A minibinder against a Roseivirga DUF2384 protein

An isoleucine on a target helix sits at the centre of this site, flanked by other nonpolar side chains, with glutamates toward the edges. The target is a DUF2384 domain-containing protein from Roseivirga, and a 75-residue minibinder meets it mainly through helices 3 and 4 and the loop leading into helix 3. All structures and changes in binding described here are computed, not measured.

Target sequence: MGNEYTIPEFPDSVVEEAFVAYLISHTISSNYVPFIKEFTTLNDEIISDCLNINVKTYRSYRDKTVELKPIQQEHTLAMLSVLKHGVKVFDSKEKLTEWLQKPNYFFDNLPPFQFLKTISGIQFLDHKLSSIESGDTI

Starting binder: QSPVEELKKAGVFISEEEFEKIIKRLKKKFPDYTDFFLKKLFIYVAKRNPKASLEELEKKVQEIIREANKRIASQ

The two are predicted to dock like this:
């Protein structure tokens, strides 16, 4: 029930209707960015690079709230949503992070975290998490 | 399934080419939004407006984006 100590109830899928519904009904300011650490143990350098911001800017969002442009709002929410989905699939942020860092045949032999850099990559990641969840792939 | 197949299930019959033309118009008007978002928003609106024409759907999408932009600007 508290406002500043409660993680917002954002969606856990990028490909579902709930994602777009959230984007049109909420303002995703930079104060959403620190919640990424609730769903992954990826280091600050990786996260900031995925967000297309320098690490100093990323770290400043812990203390400072600024407006984000629509494309930044979409990317921030997409990253949060796919990581939340991944934690559900792998049962913990630690297990999800291990998977995100290991080169993967289905990700062109790259670590899956590299697909967090773009909306299309996050969409692909989200589809793969659903496939793992259903038992169709690893 | 493809966006056009989702639209067909919602009662909106549109070719891939027509749909891409709508998305390009929306992108030109709202360049700060991704094609992914614009496509998903169009489908979202179509499902909630089953009797609307393509023109009405496009207009409704524009209205929603304008309201979202007003909310951001007022922050």
């Amino acid at each position: 029930m508290g406002n500043e100590y409660t993680i917002p109830e954002f969606p856990d899928s990028v490909v579902e209707e709930a994602f777009v519904a959230y984007l049109i009904s909420h303002t995703i300011s930079s104060n959403y960015v620190p919640f990424i650490k609730e769903f992954t143990t990826l280091n600050d350098e990786i996260i900031s690079d995925c967000l297309n911001i320098n690490v100093k800017t990323y770290r400043s969002y812990r203390d400072k709230t600024v407006e984000l442009k629509p494309i930044q709002q979409e990317h921030t929410l997409a990253m949060l949503s796919v990581l939340k989905h991944g934690v559900k699939v792998f049962d913990s942020k630690e297990k999800l992070t291990e998977w995100l860092q290991k080169p993967n045949y289905f990700f062109d032999n790259l670590p899956p975290f590299q697909f967090l850099k773009t909306i299309s990559g996050i969409q692909f990641l989200d589809h793969k998490l659903s496939s793992i969840e259903s038992g169709d792939t690893i | 399934q493809s966006p056009v197949e989702e639209l067909k299930k919602a009662g909106v019959f549109i070719s891939e080419e027509e749909f891409e033309k709508i998305i390009k118009r929306l992108k030109k008007k709202f360049p700060d939004y991704t094609d992914f978002f614009l496509k998903k928003l169009f489908i979202y609106v179509a499902k909630r407006n089953p009797k609307a024409s393509l023109e009405e759907l496009e207009k409704k999408v524009q209205e929603i984006i304008r309201e979202a932009n007003k909310r951001i600007a007022s922050q």

That isoleucine, Ile24, is surrounded by binder Phe37, Leu41, Tyr44 and Ile64. Each variant is made from and compared with the reference, meaning the best design so far.

1. Arg48Glu, in helix 3, is predicted to destabilize the complex. Arg48 forms a salt bridge with target Glu17, and the substitution puts like charges where opposite ones meet. Repulsion is a plausible cause, though the variant cannot be placed confidently on the target. The starting design remains the reference.

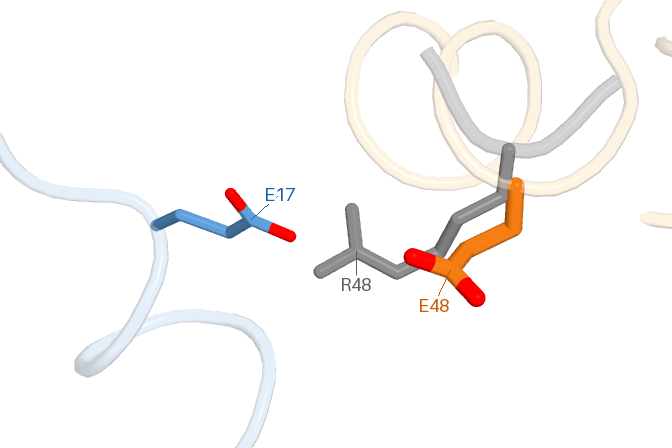
Arg48Glu beside target Glu17, with the old side chain gray, the new one orange and the target's residues blue. These views use one predicted model apiece and draw its polar contacts as dashes; the description keeps to bonds found in a majority of the models.

2. With Leu41Gln/Ala73Phe, computed binding goes down sharply. Leu41 in helix 3 rests against target Val20 and Ile24, whereas Ala73 in helix 4 only grazes target Glu67. A polar amide on that nonpolar patch is the likelier culprit, but the substitutions come together and no reliable binding mode emerges.

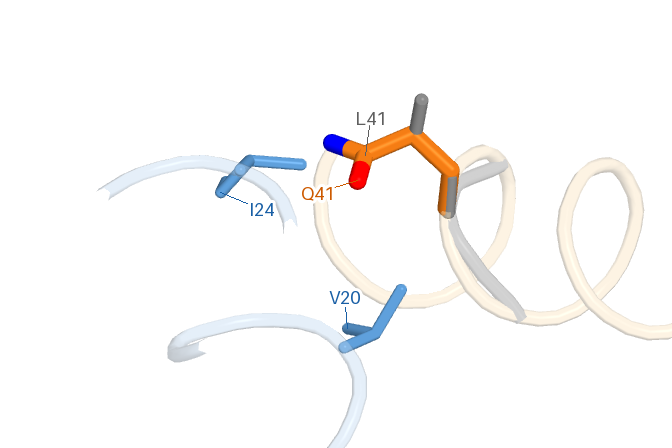
Leu41Gln near target Val20 and Ile24, with the variant superimposed on the earlier design's pose.

3. Phe37Leu is predicted to be strongly deleterious. The Phe37 ring projects from helix 3 onto target Val20, Leu23 and Ile24, and without it the binder's placement becomes uncertain. Leucine is still hydrophobic but smaller and not flat, suggesting that hydrophobicity alone is insufficient here.

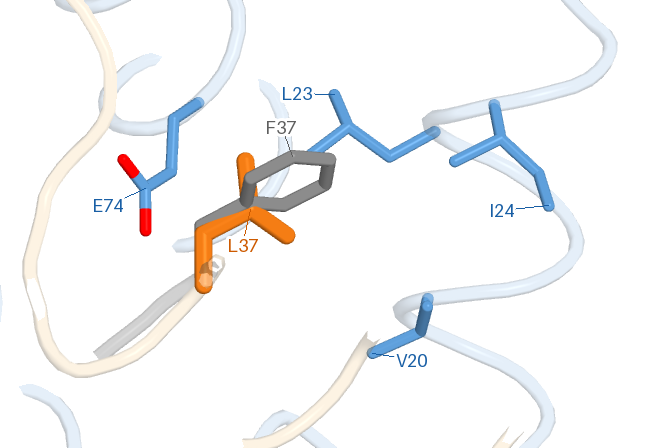
Phe37Leu with target Val20, Leu23, Ile24 and Glu74.

4. Phe37Ile is expected to hurt badly. Again the ring is gone from that nonpolar patch, and no convincing pose results. Isoleucine branches close to the backbone and probably cannot cover the same surface. Since both isomers fare poorly, the missing ring is a better explanation than the branching.

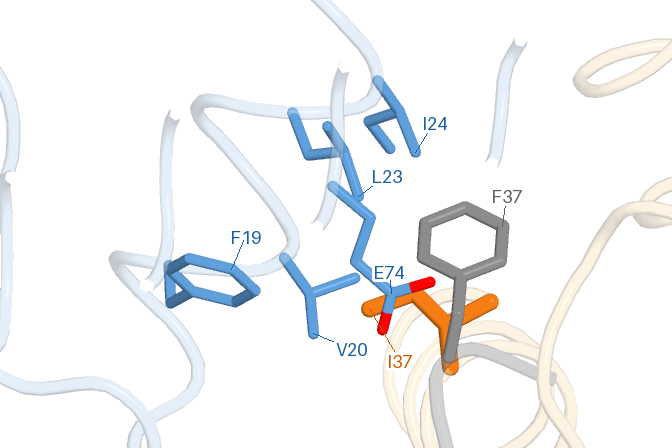
Phe37Ile among target Phe19, Val20, Leu23, Ile24 and Glu74.

5. With Asp32Glu/Phe37Tyr, the modelled interface deteriorates. Asp32, in the loop before helix 3, lies against target Pro70 and makes a backbone-to-backbone hydrogen bond with target Ile71. Glutamate lengthens that side chain, while tyrosine keeps the ring at 37 but brings a hydroxyl into nonpolar surroundings. Either could be responsible, and the predicted arrangement is too uncertain to say which.

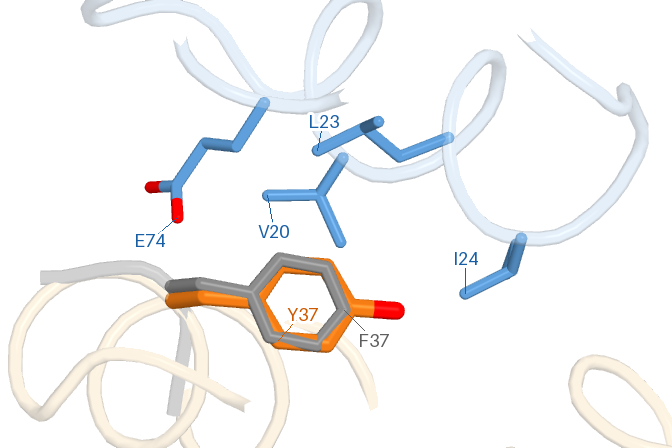
Phe37Tyr with target Val20, Leu23, Ile24 and Glu74.

6. Asp32Leu/Thr34Arg is predicted to destabilize the complex severely. Both substitutions fall in that same loop, where Asp32 meets target Pro70 and Thr34 touches target Ile71 and hydrogen-bonds to Glu74. Arginine might seem a natural partner for a glutamate, but it may be too long for a spot occupied by a small hydroxyl side chain. No dependable pose is found, and Leu32 may share the blame.

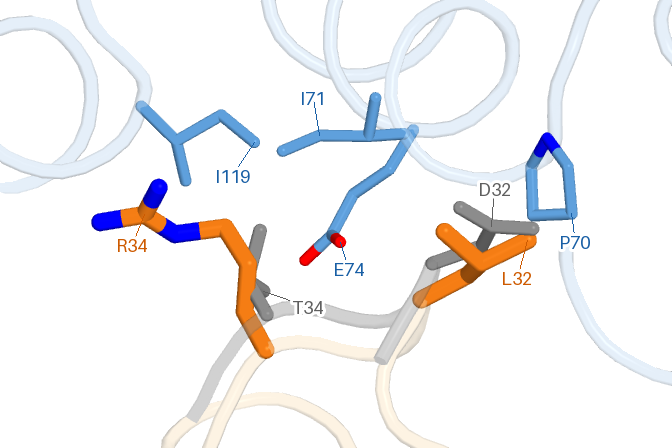
Asp32Leu/Thr34Arg with target Pro70, Ile71, Glu74 and Ile119.

7. For Phe36Asn/Ile72Leu, computed binding goes down. Phe36 in helix 3 sits among target Val14, Phe19, Ile119 and Gln123, and Ile72 in helix 4 leans on target Gln73. A small polar asparagine seems a poor replacement for a ring in a largely hydrophobic site. The milder change at 72 cannot be cleared, however, and the variant's contacts are unresolved.

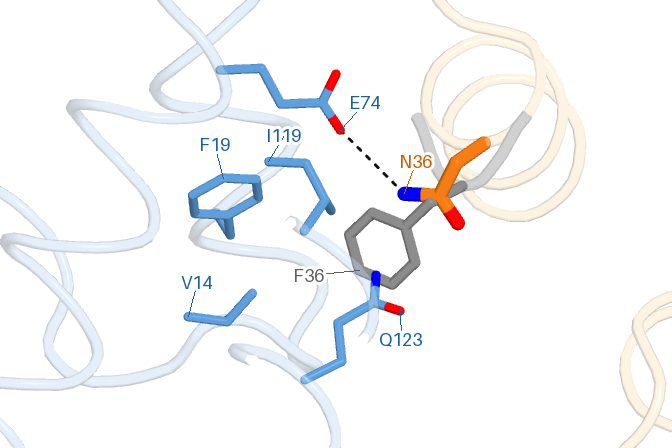
Phe36Asn with target Val14, Phe19, Ile119 and Gln123.

8. Ile72Asn is predicted to be beneficial. The binder gives up packing against target Gln73 and gains a hydrogen bond to target Thr27. An amide apparently suits this polar edge of the site better than a hydrocarbon does. This variant becomes the reference.

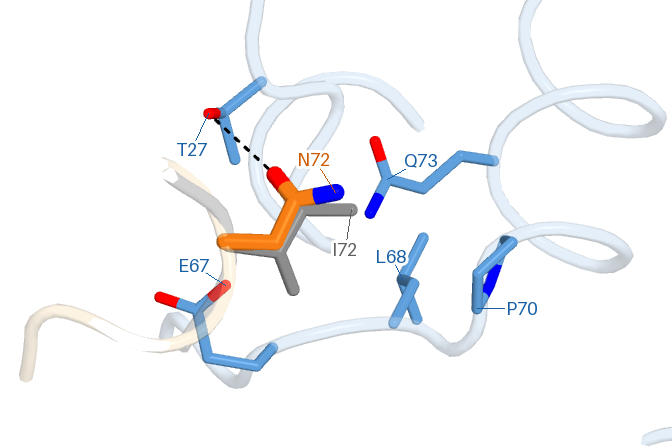
Ile72Asn with target Thr27, Glu67 and Gln73.

9. Lys40Leu is expected to hurt. Lys40 in helix 3 touches target Val20 and donates a hydrogen bond to the backbone of target Val15. Leucine keeps the Val20 contact but has no side-chain donor, so the lost hydrogen bond is the probable cost. Lys40 stays.

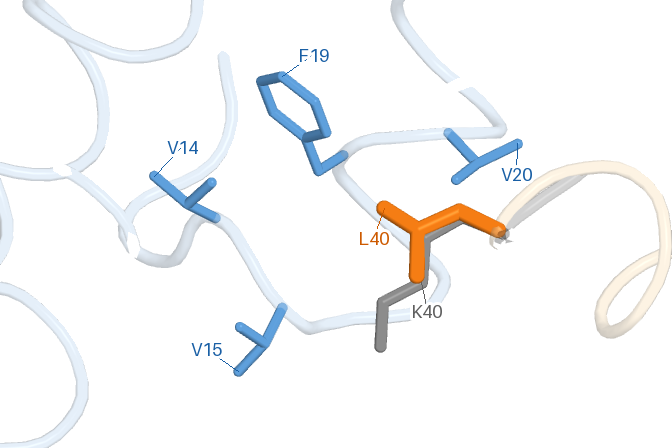
Lys40Leu with target Val14, Val15, Phe19 and Val20.

10. Arg71Glu makes the modelled interface deteriorate markedly. In the reference, Arg71 reaches from helix 4 to lie against target Ser25 and hydrogen-bond to the Ile24 backbone and to Thr27. Glutamate keeps no consistent contact with the target, presumably because it is shorter and cannot donate to a backbone carbonyl. The substitution is dropped.

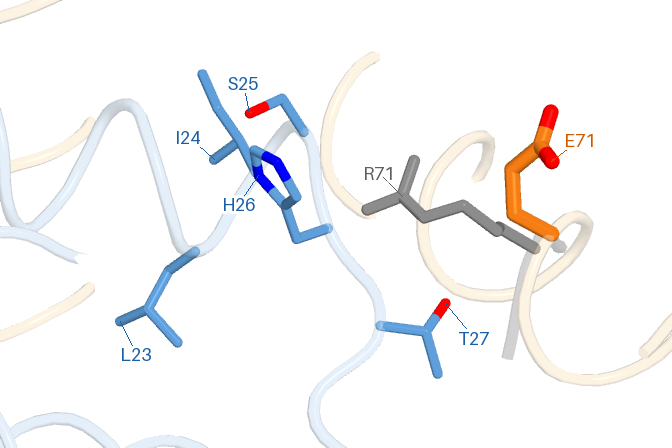
Arg71Glu beside target Ile24, Ser25, His26 and Thr27.

11. Phe37Met/Arg71Leu is predicted to be highly deleterious. It removes both the ring that covers target Leu23 and Ile24 and the arginine's hydrogen-bonding group, leaving the binder without a well-defined position. Earlier variants suggest that both losses matter, but their shares cannot be separated.

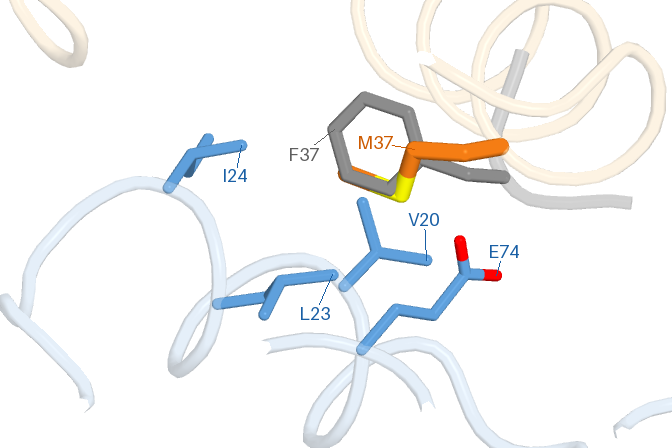
Phe37Met with target Val20, Leu23, Ile24 and Glu74.

12. With Tyr33Arg/Asn72Ile, the modelled interface improves, and this becomes the reference. Loop residue Arg33 lies against target Pro70, as the tyrosine does, while the restored Ile72 trades the Thr27 hydrogen bond for packing against target Glu67 and Gln73. The variant differs from the starting binder only by Tyr33Arg, yet it surpasses a design already ahead of the start, which points to Arg33 as the source of the gain. Its unchanged contact does not explain why.

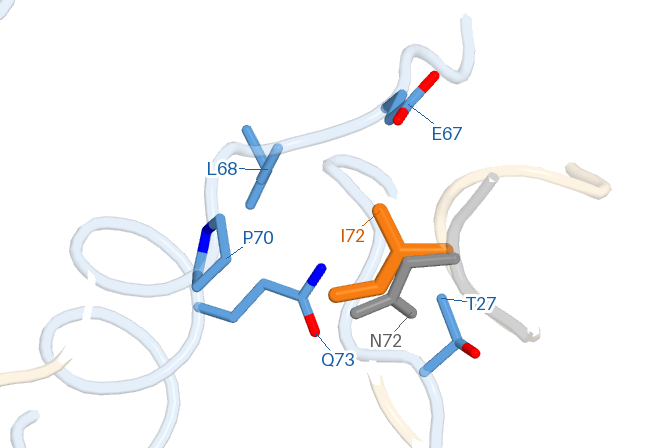
Asn72Ile with target Thr27, Glu67 and Gln73.

13. Arg33Lys/Arg71Leu sends computed binding down steeply. Lysine preserves the positive charge next to target Pro70, but leucine cannot reproduce the hydrogen bond from Arg71 to the target's Ile24 backbone. The pose is unreliable. Variant 10 casts suspicion on position 71, although a cost at 33 is also possible.

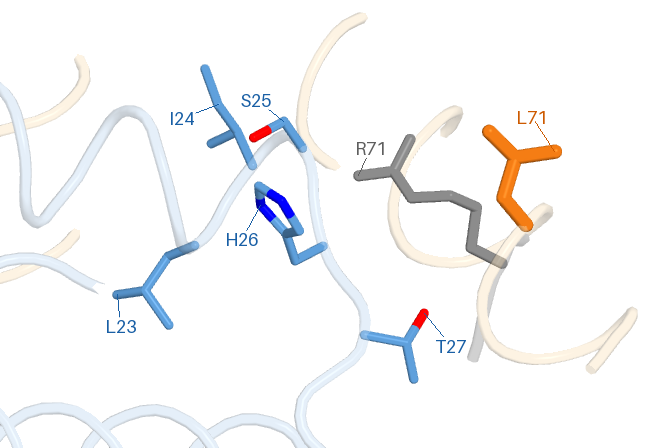
Arg71Leu near target Ile24, Ser25 and Thr27, with the variant superimposed on the earlier design's pose.

14. Thr34Ser/Ile72Asn is predicted to stabilize the complex. Ser34 loses threonine's packing against target Ile71 and Glu74, but keeps the hydrogen bond to Glu74 and adds another through its backbone. Asn72 regains target Thr27 in place of Glu67 and Gln73, and elsewhere binder Lys40 ceases to touch target Val20. Ile72Asn is favorable alone in variant 8, so serine's own contribution is uncertain. Both substitutions pass into the new reference.

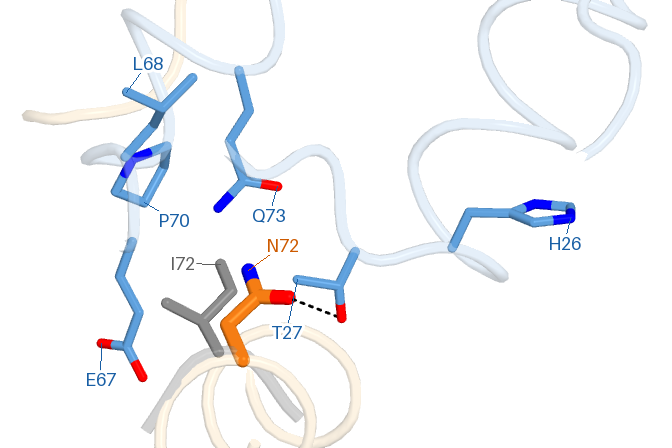
Ile72Asn with target His26, Thr27, Glu67 and Gln73.

15. Asp32Thr/Lys47Gly is expected to hurt a great deal. Thr32 still meets target Pro70, but the backbone hydrogen bond to target Ile71 disappears, perhaps because the loop shifts. Lys47 only brushes target Glu17, and glycine makes no lasting contact, though its flexibility could loosen helix 3. Either effect may contribute, and neither substitution is kept.

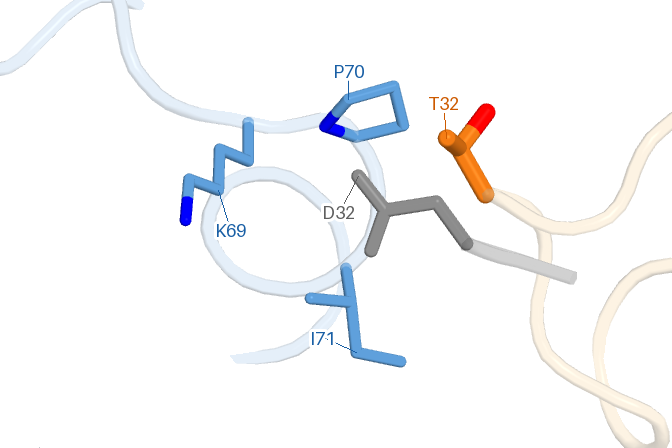
Asp32Thr with target Lys69, Pro70 and Ile71.

16. Arg33Lys/Gln75Tyr is predicted to destabilize the complex greatly. In the reference, Arg33 rests on target Pro70 and the terminal Gln75 hydrogen-bonds to target Thr27. Lysine lacks arginine's flat guanidinium group, and a bulky tyrosine may be unable to replace the glutamine's hydrogen bond. With no trustworthy pose, the cause stays open, and the reference is unchanged.

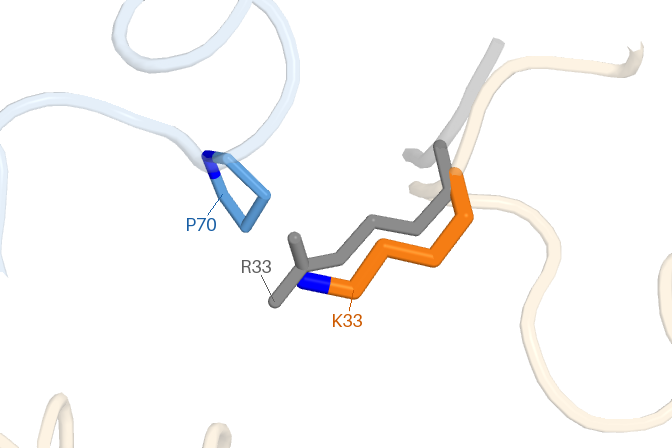
Arg33Lys beside target Pro70.

The best design is variant 14, which carries Tyr33Arg/Thr34Ser/Ile72Asn relative to the start. Its predicted binding is far better than the starting binder's, and its interface is modelled with confidence.

Final binder: QSPVEELKKAGVFISEEEFEKIIKRLKKKFPDRSDFFLKKLFIYVAKRNPKASLEELEKKVQEIIREANKRNASQ

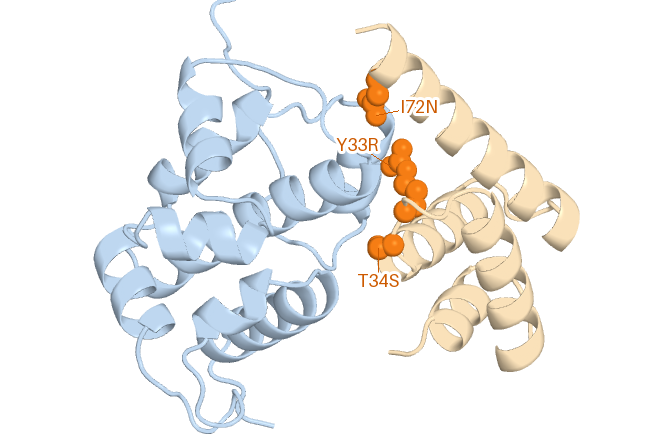
The whole final complex, with the target pale blue, the binder pale orange and the side chains that differ from the start as orange spheres.

The predictions favor a binder with a hydrophobic centre: Phe37 and Leu41 over target Val20 and Ile24, and Phe36 against target Val14, Phe19 and Ile119. The case for phenylalanine is firmest at 37, since 36 and 41 change only alongside other positions. Binder Tyr44 and Ile64 complete the packing around Ile24 but are untested.

Around that centre, the models prefer long, basic hydrogen-bond donors: Arg48 for target Glu17, Lys40 for the Val15 backbone and Arg71 for the Ile24 backbone. Near target Thr27 they favor an amide at binder position 72, and possibly at 75. The binder loop does best with Asp32 pairing backbones with target Ile71, Arg33 against Pro70, and a small hydroxyl residue at 34 facing Glu74.

The clearest things to avoid are aliphatic replacements for Phe37, acidic residues at 48 or 71, and loss of the donor at 40. Paired substitutions also argue, less directly, against polar residues in the centre, a bulky side chain at 34 and glycine within helix 3.